Interface edits in a minibinder against a Verrucomicrobiaceae DUF4442 protein

A methionine lies at the heart of the site on this target, a DUF4442 domain-containing protein from Verrucomicrobiaceae, where it meets a strand and two helices of a 78-residue binder. All structures here are predicted, and every binding outcome is computed from them rather than measured.

Target sequence: MDITALPFNQFIGVERATEEGRTLALPEGARYTNHLGTVHASALMSLAEASSGDALIRALGDLPIPIVPVVRRFECKFRKPARGRLTSSASLSYQVCSHLRQSIAAKGRATAEIAVDIHDEADTHVLSAVVEWFIAKH

Starting binder: RRDAIVIIIRAWKDDDGDQNVRMELHDADDDALDEFSLFSLLARPFGDPEKFFRYFYLLLNELLYRNSGTVVIVIYRD

Computed backbone of the complex, before any changes:
Amino acid sequence: MDITALPFNQFIGVERATEEGRTLALPEGARYTNHLGTVHASALMSLAEASSGDALIRALGDLPIPIVPVVRRFECKFRKPARGRLTSSASLSYQVCSHLRQSIAAKGRATAEIAVDIHDEADTHVLSAVVEWFIAKH
Amino acid sequence: RRDAIVIIIRAWKDDDGDQNVRMELHDADDDALDEFSLFSLLARPFGDPEKFFRYFYLLLNELLYRNSGTVVIVIYRD
Repeated sequence: MDITALPFNQFIGVERATEEGRTLALPEGARYTNHLGTVHASALMSLAEASSGDALIRALGDLPIPIVPVVRRFECKFRKPARGRLTSSASLSYQVCSHLRQSIAAKGRATAEIAVDIHDEADTHVLSAVVEWFIAKH
Repeated sequence: RRDAIVIIIRAWKDDDGDQNVRMELHDADDDALDEFSLFSLLARPFGDPEKFFRYFYLLLNELLYRNSGTVVIVIYRD
């Protein structure tokens, strides 16, 4: 599954980041910035949720059973005004990934909290978020 | 029982003066969901992602300007 292929993420223009250690990116766009160039909270939140989903998909890998992941909770803090191209960072440790796969195999369900950080074009830390995913066997 | 998706959005300003938003999915039948993300679920009733995005932009402006607030969104699934 490619999180960037979801219709909403395609609409807002989420793309894969090319920067080292980064997950996804959002190019500069007039539809979610004001004339002063500040990126609106809605675009920041959209990028953060997508980034957590990408990290989850990578952590789950190829499972032998069909699953349905869903976001149950999204929480974020806006740290500084954001300008220009955005990049995100989201990852899970090997231990968390292993535990997730094991829980799904054993119980048919799991939860995961995924932390996301977003930096703007000047590399300012503009947002931090935690996204709680629930995964169930289909 | 109604098949409804309830999303509660809360905003507040923390002790450091930073703005916070929490969005929670409530009272959902997980077997009935066919969307992965809260944004995709919220956007569906509008039929047009741009219409949703403009509405959400204004909603967040209001919530964040007040430094506190709660919005409950109910989406009925037929």

The binder's second strand pairs through backbone hydrogen bonds with target Arg72, Phe74, Cys76 and Phe78. Its helices cover that methionine, Met45, along with target Phe8, Phe11 and Ser42, while the loop before its first helix reaches target Glu49 and Trp133. Each round edits the best design so far.

Round 1. D14R/F39I changes binder Asp14, salt-bridged to target Lys77, and binder Phe39, which rests on target Phe8, Met45, Ser46 and Glu49. Carrying these edits, the binder is predicted to bind more weakly than the starting design. Ile39 keeps the same partners, but Arg14 finds no lasting one. Placing a positive charge near a lysine may be the cost, although the smaller side chain at 39 could contribute.

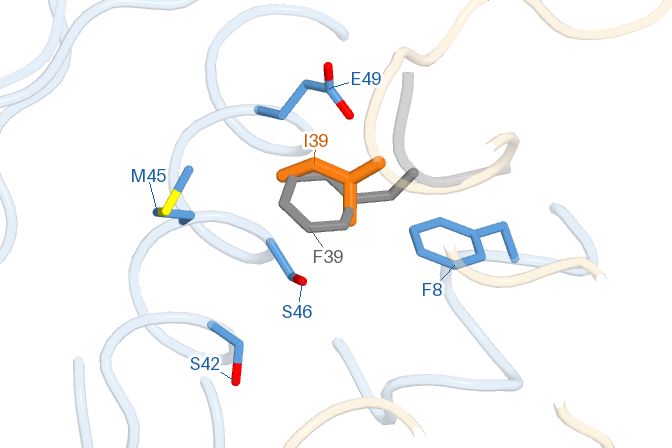
F39I is shown with the old side chain in gray, the new one in orange, and target Phe8, Ser42, Met45, Ser46 and Glu49 in blue. Dashes in these pictures mark polar contacts in a single prediction; the text goes by what most predictions agree on, which may be fewer bonds.

Round 2. D16F/L64V alters binder Asp16, a loop residue that grazes target Lys77, and second-helix Leu64, which leans on target Phe78. Benchmarked against the best design so far, the variant ranks about equally for predicted binding and is not kept. Neither new side chain holds a steady target contact, suggesting that the leucine's contact is dispensable.

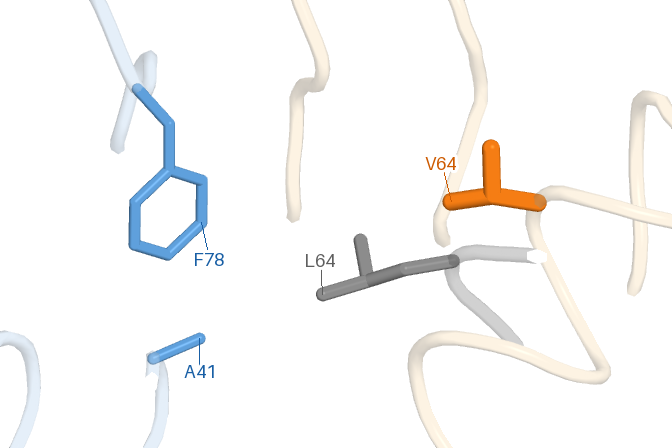
L64V is shown with target Ala41 and Phe78.

Round 3. E24D/F53Y edits binder Glu24, on the pairing strand against target Arg73, and second-helix Phe53, which touches target Phe11, Ile12, Tyr32 and Ser42. The binder with these edits is predicted to outbind the best design so far, and both are carried forward. Asp24 forms a salt bridge with Arg73. Tyr53 exchanges target Tyr32 for Phe8 and hydrogen-bonds to target Ser42 and the Ala43 backbone. A better-placed carboxylate, a hydroxyl at the polar edge of a hydrophobic patch, or both could explain the gain.

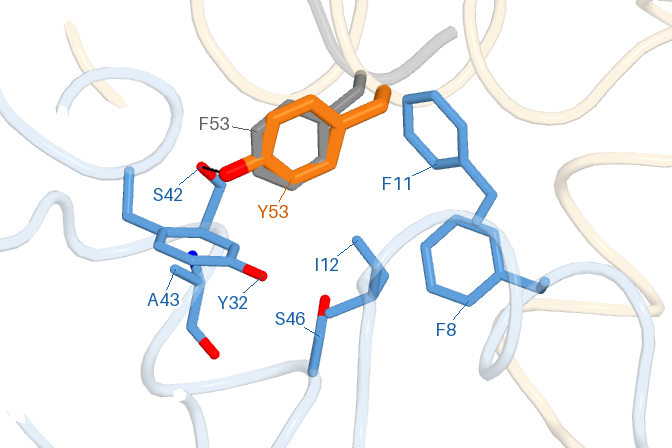
F53Y is shown with target Phe8, Phe11, Ile12, Tyr32, Ser42 and Ala43.

Round 4. S37V/F56L replaces binder loop residue Ser37, hydrogen-bonded to target Glu49, and second-helix Phe56, which covers target Ser42 and Met45. The mutant is classified as affinity-reducing in the prediction. Val37 touches target Leu6 and Glu49 without the hydrogen bond, and Leu56 no longer reaches Met45. Either added bulk in the loop or poorer cover of the methionine may be responsible.

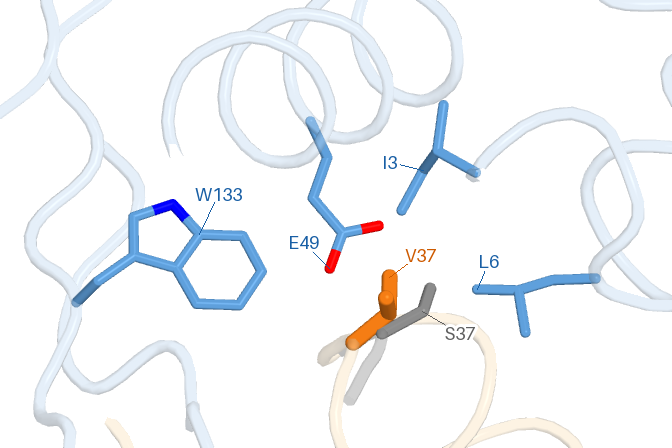
S37V is shown with target Ile3, Leu6, Glu49 and Trp133.

Round 5. M23K/L64I changes binder Met23, which pairs with target Phe74 and lies against target Met45, and binder Leu64, beside target Phe78. For this variant, predicted affinity falls far below that of the best design so far. No reliable bound arrangement emerges, so contacts cannot explain the result. Since valine is tolerated at 64, the likelier cause is a lysine charge in the hydrophobic surroundings of position 23.

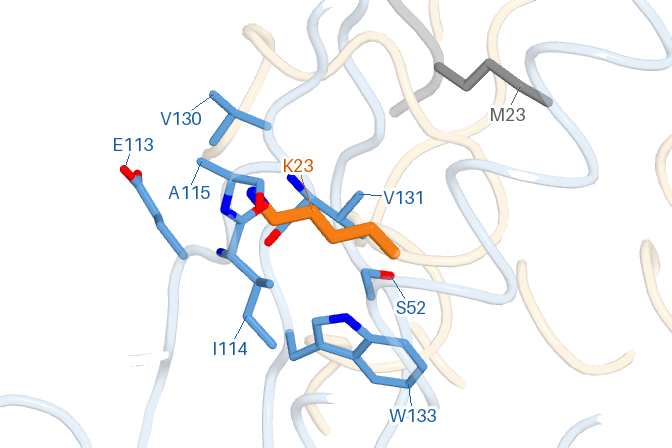
M23K is laid onto the earlier design's pose, with target Ser52, Glu113, Ile114, Val131 and Trp133 among the residues drawn.

Round 6. L25R/Y57V edits binder Leu25, which pairs with and touches target Arg72, and second-helix Tyr57, against target His40. Carrying both, the binder forms a stronger predicted interaction than the best design so far and takes its place. Arg25 keeps the pairing and adds target Val70, while Val57 still meets His40. Binder Phe36 also regains a backbone hydrogen bond to target Val71 that is lost in round 3. The arginine's long aliphatic stem may extend the packing, but neither edit is tested alone.

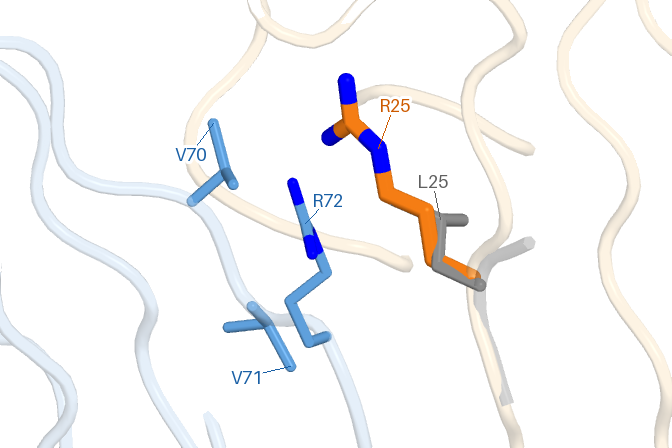
L25R is shown with target Val70, Val71 and Arg72.

Round 7. D30E/S37G alters two binder loop residues: Asp30, in glancing contact with target Arg109, and Ser37, hydrogen-bonded to target Glu49. Against the best design so far, the variant ranks about equally for computed binding and is set aside. Glu30 forms a salt bridge with Arg109, while Gly37 only brushes the target. The serine's hydrogen bond seems either minor or offset by the new contacts.

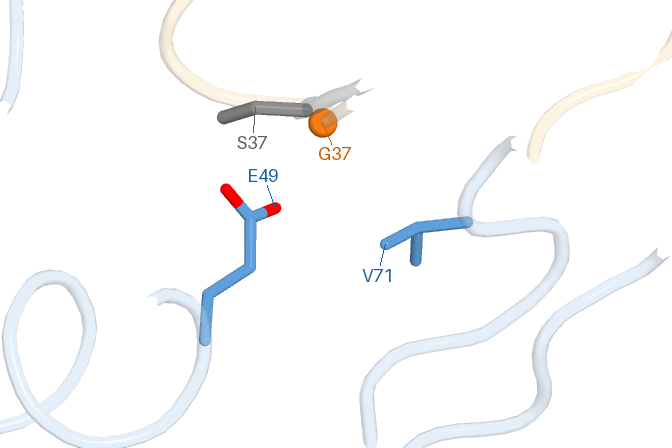
S37G is shown with target Glu49 and Val71.

Round 8. D24W/F56L/N61L replaces binder Asp24, salt-bridged to target Arg73; binder Phe56, over target Ser42 and Met45; and binder Asn61, hydrogen-bonded to target His40. This binder is predicted to underperform the best design so far by a wide margin. Trp24 touches Arg73 without pairing its charge, Leu56 again misses Met45, and Leu61 has no stable partner. The losses plausibly add up across strand and helix.

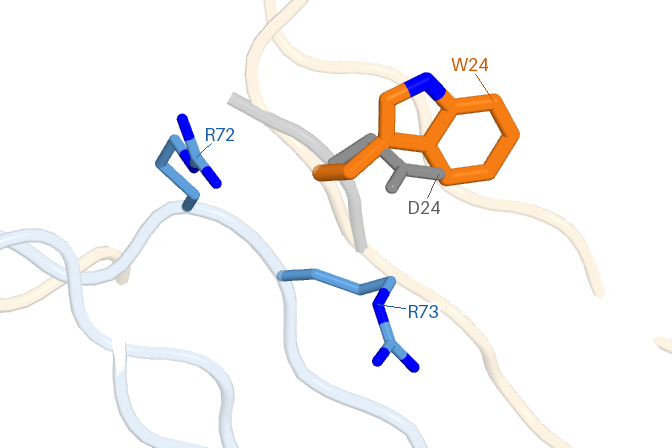
D24W is shown with target Arg72 and Arg73.

Round 9. R22Y/Y53A changes binder Arg22, on the pairing strand near target Arg73 and salt-bridged to target Glu75, and binder Tyr53, against target Phe11, Ile12 and Ser42. The computed classification is strongly affinity-reducing. Tyr22 keeps both neighbours but loses the salt bridge, and Ala53 reaches only Phe11. Binder Asp24 also loses its bridge. Lost charge pairing and an underfilled hydrophobic patch may both matter.

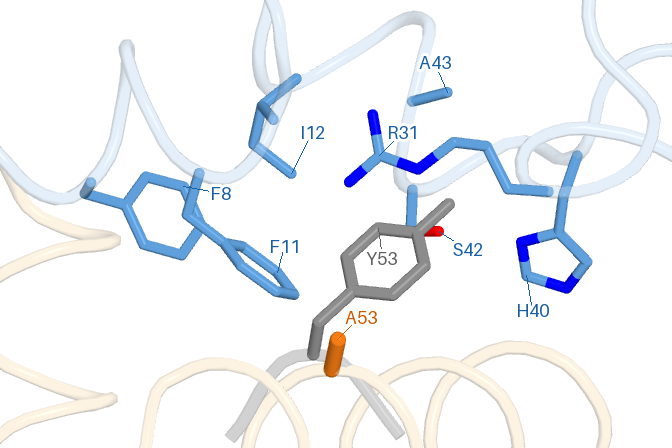
Y53A is shown with target Phe8, Phe11, Ile12, Arg31, His40 and Ser42.

Round 10. D14E/S37K/L38M edits binder Asp14, paired with target Lys77; binder Ser37, bonded to target Glu49; and first-helix Leu38, which touches target Val71 and bonds to Glu49 through its backbone. Predicted affinity relative to the best design so far falls steeply. The binder cannot be placed with confidence, leaving no contacts to interpret. Crowding by lysine at the start of its first helix is one possibility.

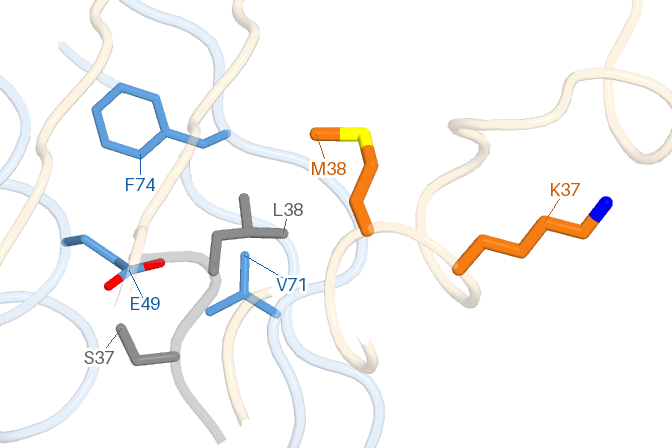
L38M and S37K are laid onto the earlier design's pose, with target Glu49, Val71 and Phe74.

Round 11. F36P/L38I/S40Q alters the junction of the binder's loop and first helix. Phe36 touches target Met1, Pro69 and Trp133, Leu38 meets target Val71 and Glu49, and Ser40 skims target Phe8. Carrying these edits, the binder is modelled to bind more strongly than the best design so far, and all three are retained. Pro36 lies against target Ile3 and Trp133 and keeps the backbone bond to Val71, while Ile38 preserves the leucine's contacts. Gln40 reaches target Pro7 and hydrogen-bonds to the Phe8 backbone. A stiffer loop and the glutamine's longer reach are plausible contributors that cannot be separated here.

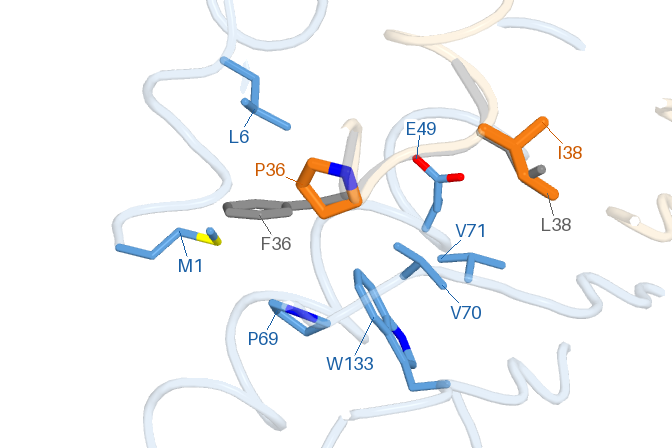
F36P and L38I are shown with target Met1, Glu49, Pro69, Val71 and Trp133.

Round 12. R22Y/S37L/E50N replaces binder Arg22, Ser37 and second-helix Glu50, whose target partners include Glu75, Glu49 and Phe11, respectively. Benchmarked against the best design so far, the variant ranks lower for predicted binding. Tyr22 trades the salt bridge for a hydrogen bond to target Arg73, Leu37 touches target Ile3, Leu6, Glu49 and Trp133, and Asn50 stays on Phe11. The added hydrophobic contact apparently fails to repay the lost polar interactions or the extra bulk.

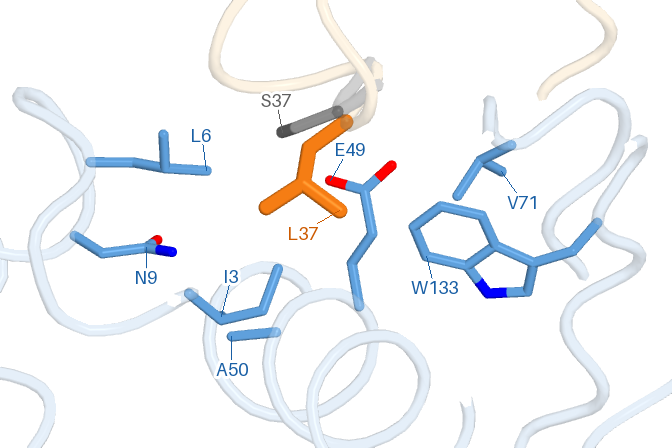
S37L is shown with target Ile3, Leu6, Glu49, Val71 and Trp133.

Round 13. R22Y/E35F/L60W changes binder Arg22, bridged to target Glu75; loop residue Glu35, which scarcely meets target Leu6 and Val70; and second-helix Leu60, seated on target Ala41, Ser42 and Met45. The resulting binder is expected to fall far short of the best design so far. Tyr22 lacks the bridge, Phe35 gains no lasting contact, and Trp60 loses Ser42. An indole may be too large for the leucine's seat, compounding the lost charge pair.

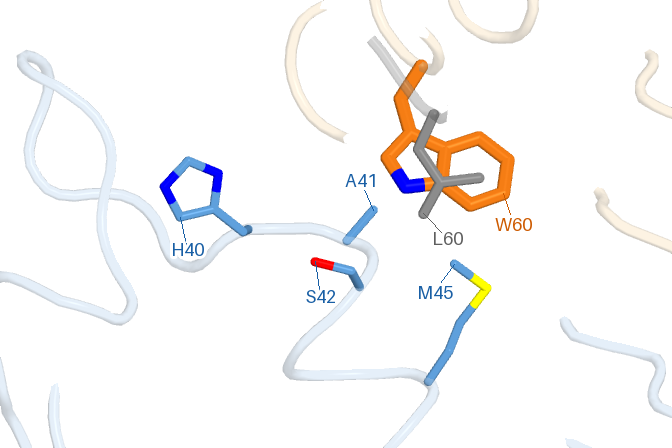
L60W is shown with target His40, Ala41, Ser42 and Met45.

Round 14. D18P/R22N/E50D edits binder Asp18, on the pairing strand against target Lys77; binder Arg22, bridged to target Glu75; and binder Glu50, on target Phe11. The prediction classifies this mutant as strongly affinity-reducing. With no dependable model of the complex, the cause is uncertain. Proline could distort the strand, and asparagine cannot supply the arginine's charge.

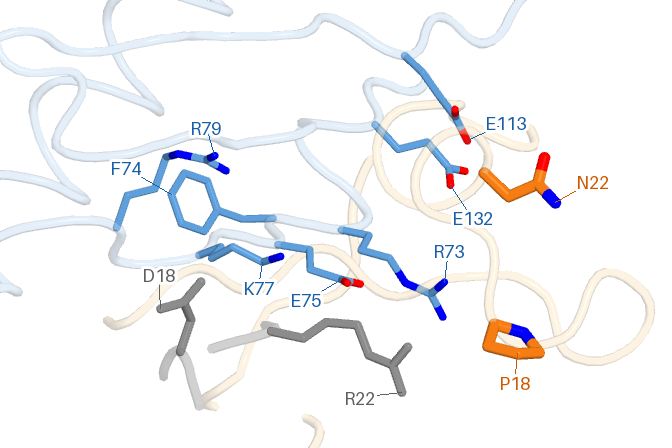
R22N and D18P are laid onto the earlier design's pose, with target Arg73, Glu75, Lys77 and Arg79.

Round 15. D18W/E50L/L60W replaces binder Asp18, beside target Lys77; binder Glu50, on target Phe11; and binder Leu60, on target Ala41, Ser42 and Met45. For this variant, computed affinity drops sharply from that of the best design so far. Trp18 adds target Arg79 and Leu50 keeps Phe11, but Trp60 retains only Ala41. Binder Asn61 also loses its hydrogen bond to target His40. This again suggests a poor fit for tryptophan at 60, without isolating it.

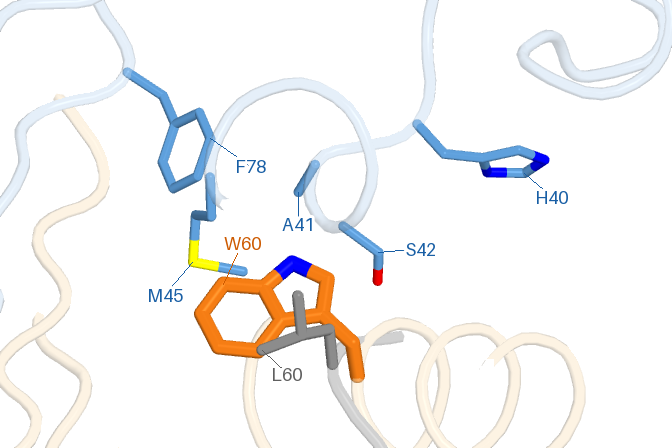
L60W is shown with target His40, Ala41, Ser42, Met45 and Phe78.

Round 16. Q19N/D30E alters binder Gln19, backbone-paired with target Phe78, and binder Asp30, now salt-bridged to target Arg72 and Arg109. Carrying these edits, the binder roughly matches the best design so far in predicted strength and does not replace it. Asn19 keeps the pairing, as expected of a main-chain interaction. Glu30 loses both bridges, perhaps offset by new ones from binder Asp16 and Asp18 to target Lys77.

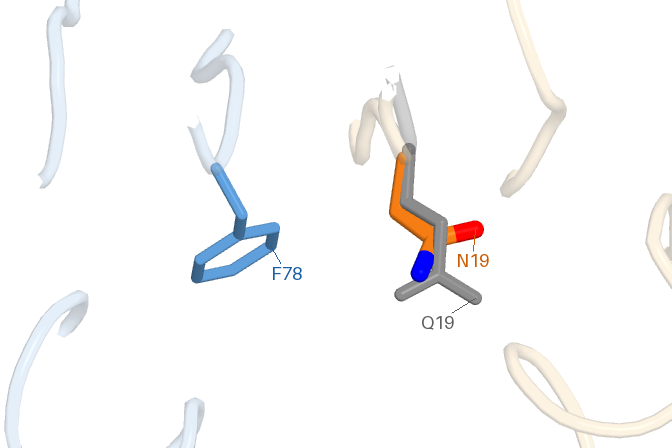
Q19N is shown with target Phe78.

Round 17. N20Y/D24Y changes two residues on the binder's pairing strand: Asn20, against target Lys77, and Asp24, salt-bridged to target Arg73. Compared with the best design so far, the variant ranks lower for predicted binding. Each tyrosine touches its predecessor's partner, but the Arg73 bridge disappears, as does that between binder Asp14 and Lys77. Aromatic contact seems a poor substitute for charge pairing here.

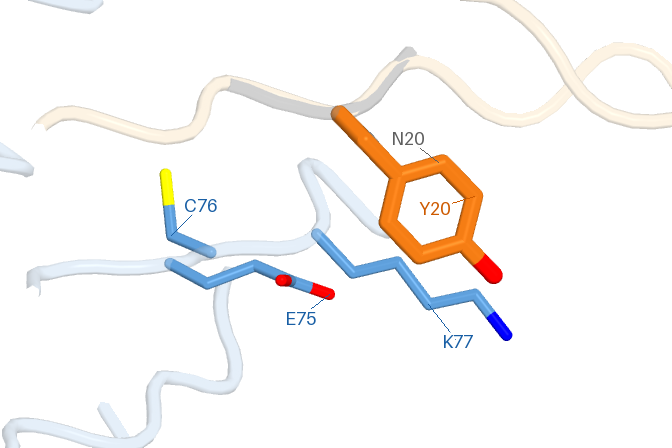
N20Y is shown with target Glu75, Cys76 and Lys77.

The best design overall comes from round 11 and carries E24D/L25R/F36P/L38I/S40Q/F53Y/Y57V. Its predicted binding is far better than that of the starting design, and its interface is modelled with confidence.

Final binder: RRDAIVIIIRAWKDDDGDQNVRMDRHDADDDALDEPSIFQLLARPFGDPEKFYRYFVLLLNELLYRNSGTVVIVIYRD

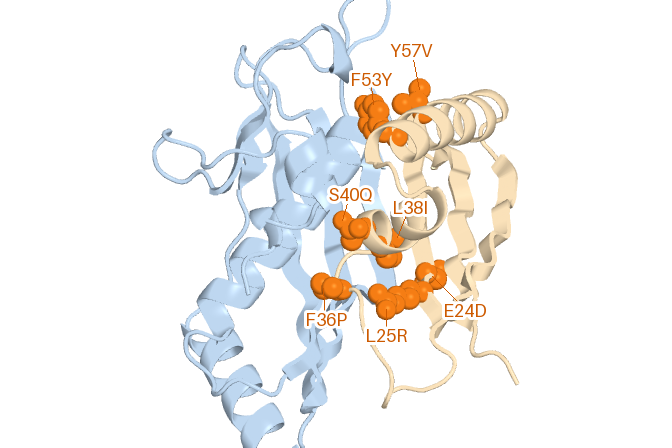
The final complex is shown with the target in pale blue, the binder in pale orange, and side chains that differ from the start as orange spheres.

The predictions favor a binder strand that pairs with target Arg72 through Phe78 and complements its charges, with binder Asp14, Arg22 and Asp24 facing target Lys77, Glu75 and Arg73. They also favor hydrophobic cover of target Met45 by binder Val21, Met23, Phe39, Phe56 and Leu60, and a large aromatic, here binder Tyr53, on the target's Phe8, Phe11 and Ile12 patch. Around this core, the preferred binder places Arg25 along target Val70, Pro36 and Ile38 at target Val71, Gln40 by the target Phe8 backbone, and Val57 and Asn61 at target His40.

Smaller side chains appear tolerated at binder positions 19, 37 and 64. The predictions disfavor designs with a positive charge at 14 or 23, a neutral residue at 22, an aromatic at 24, a side chain larger than serine at 37, alanine at 53, leucine at 56 or tryptophan at 60. Because every edit is tested alongside others, each of these preferences remains an inference.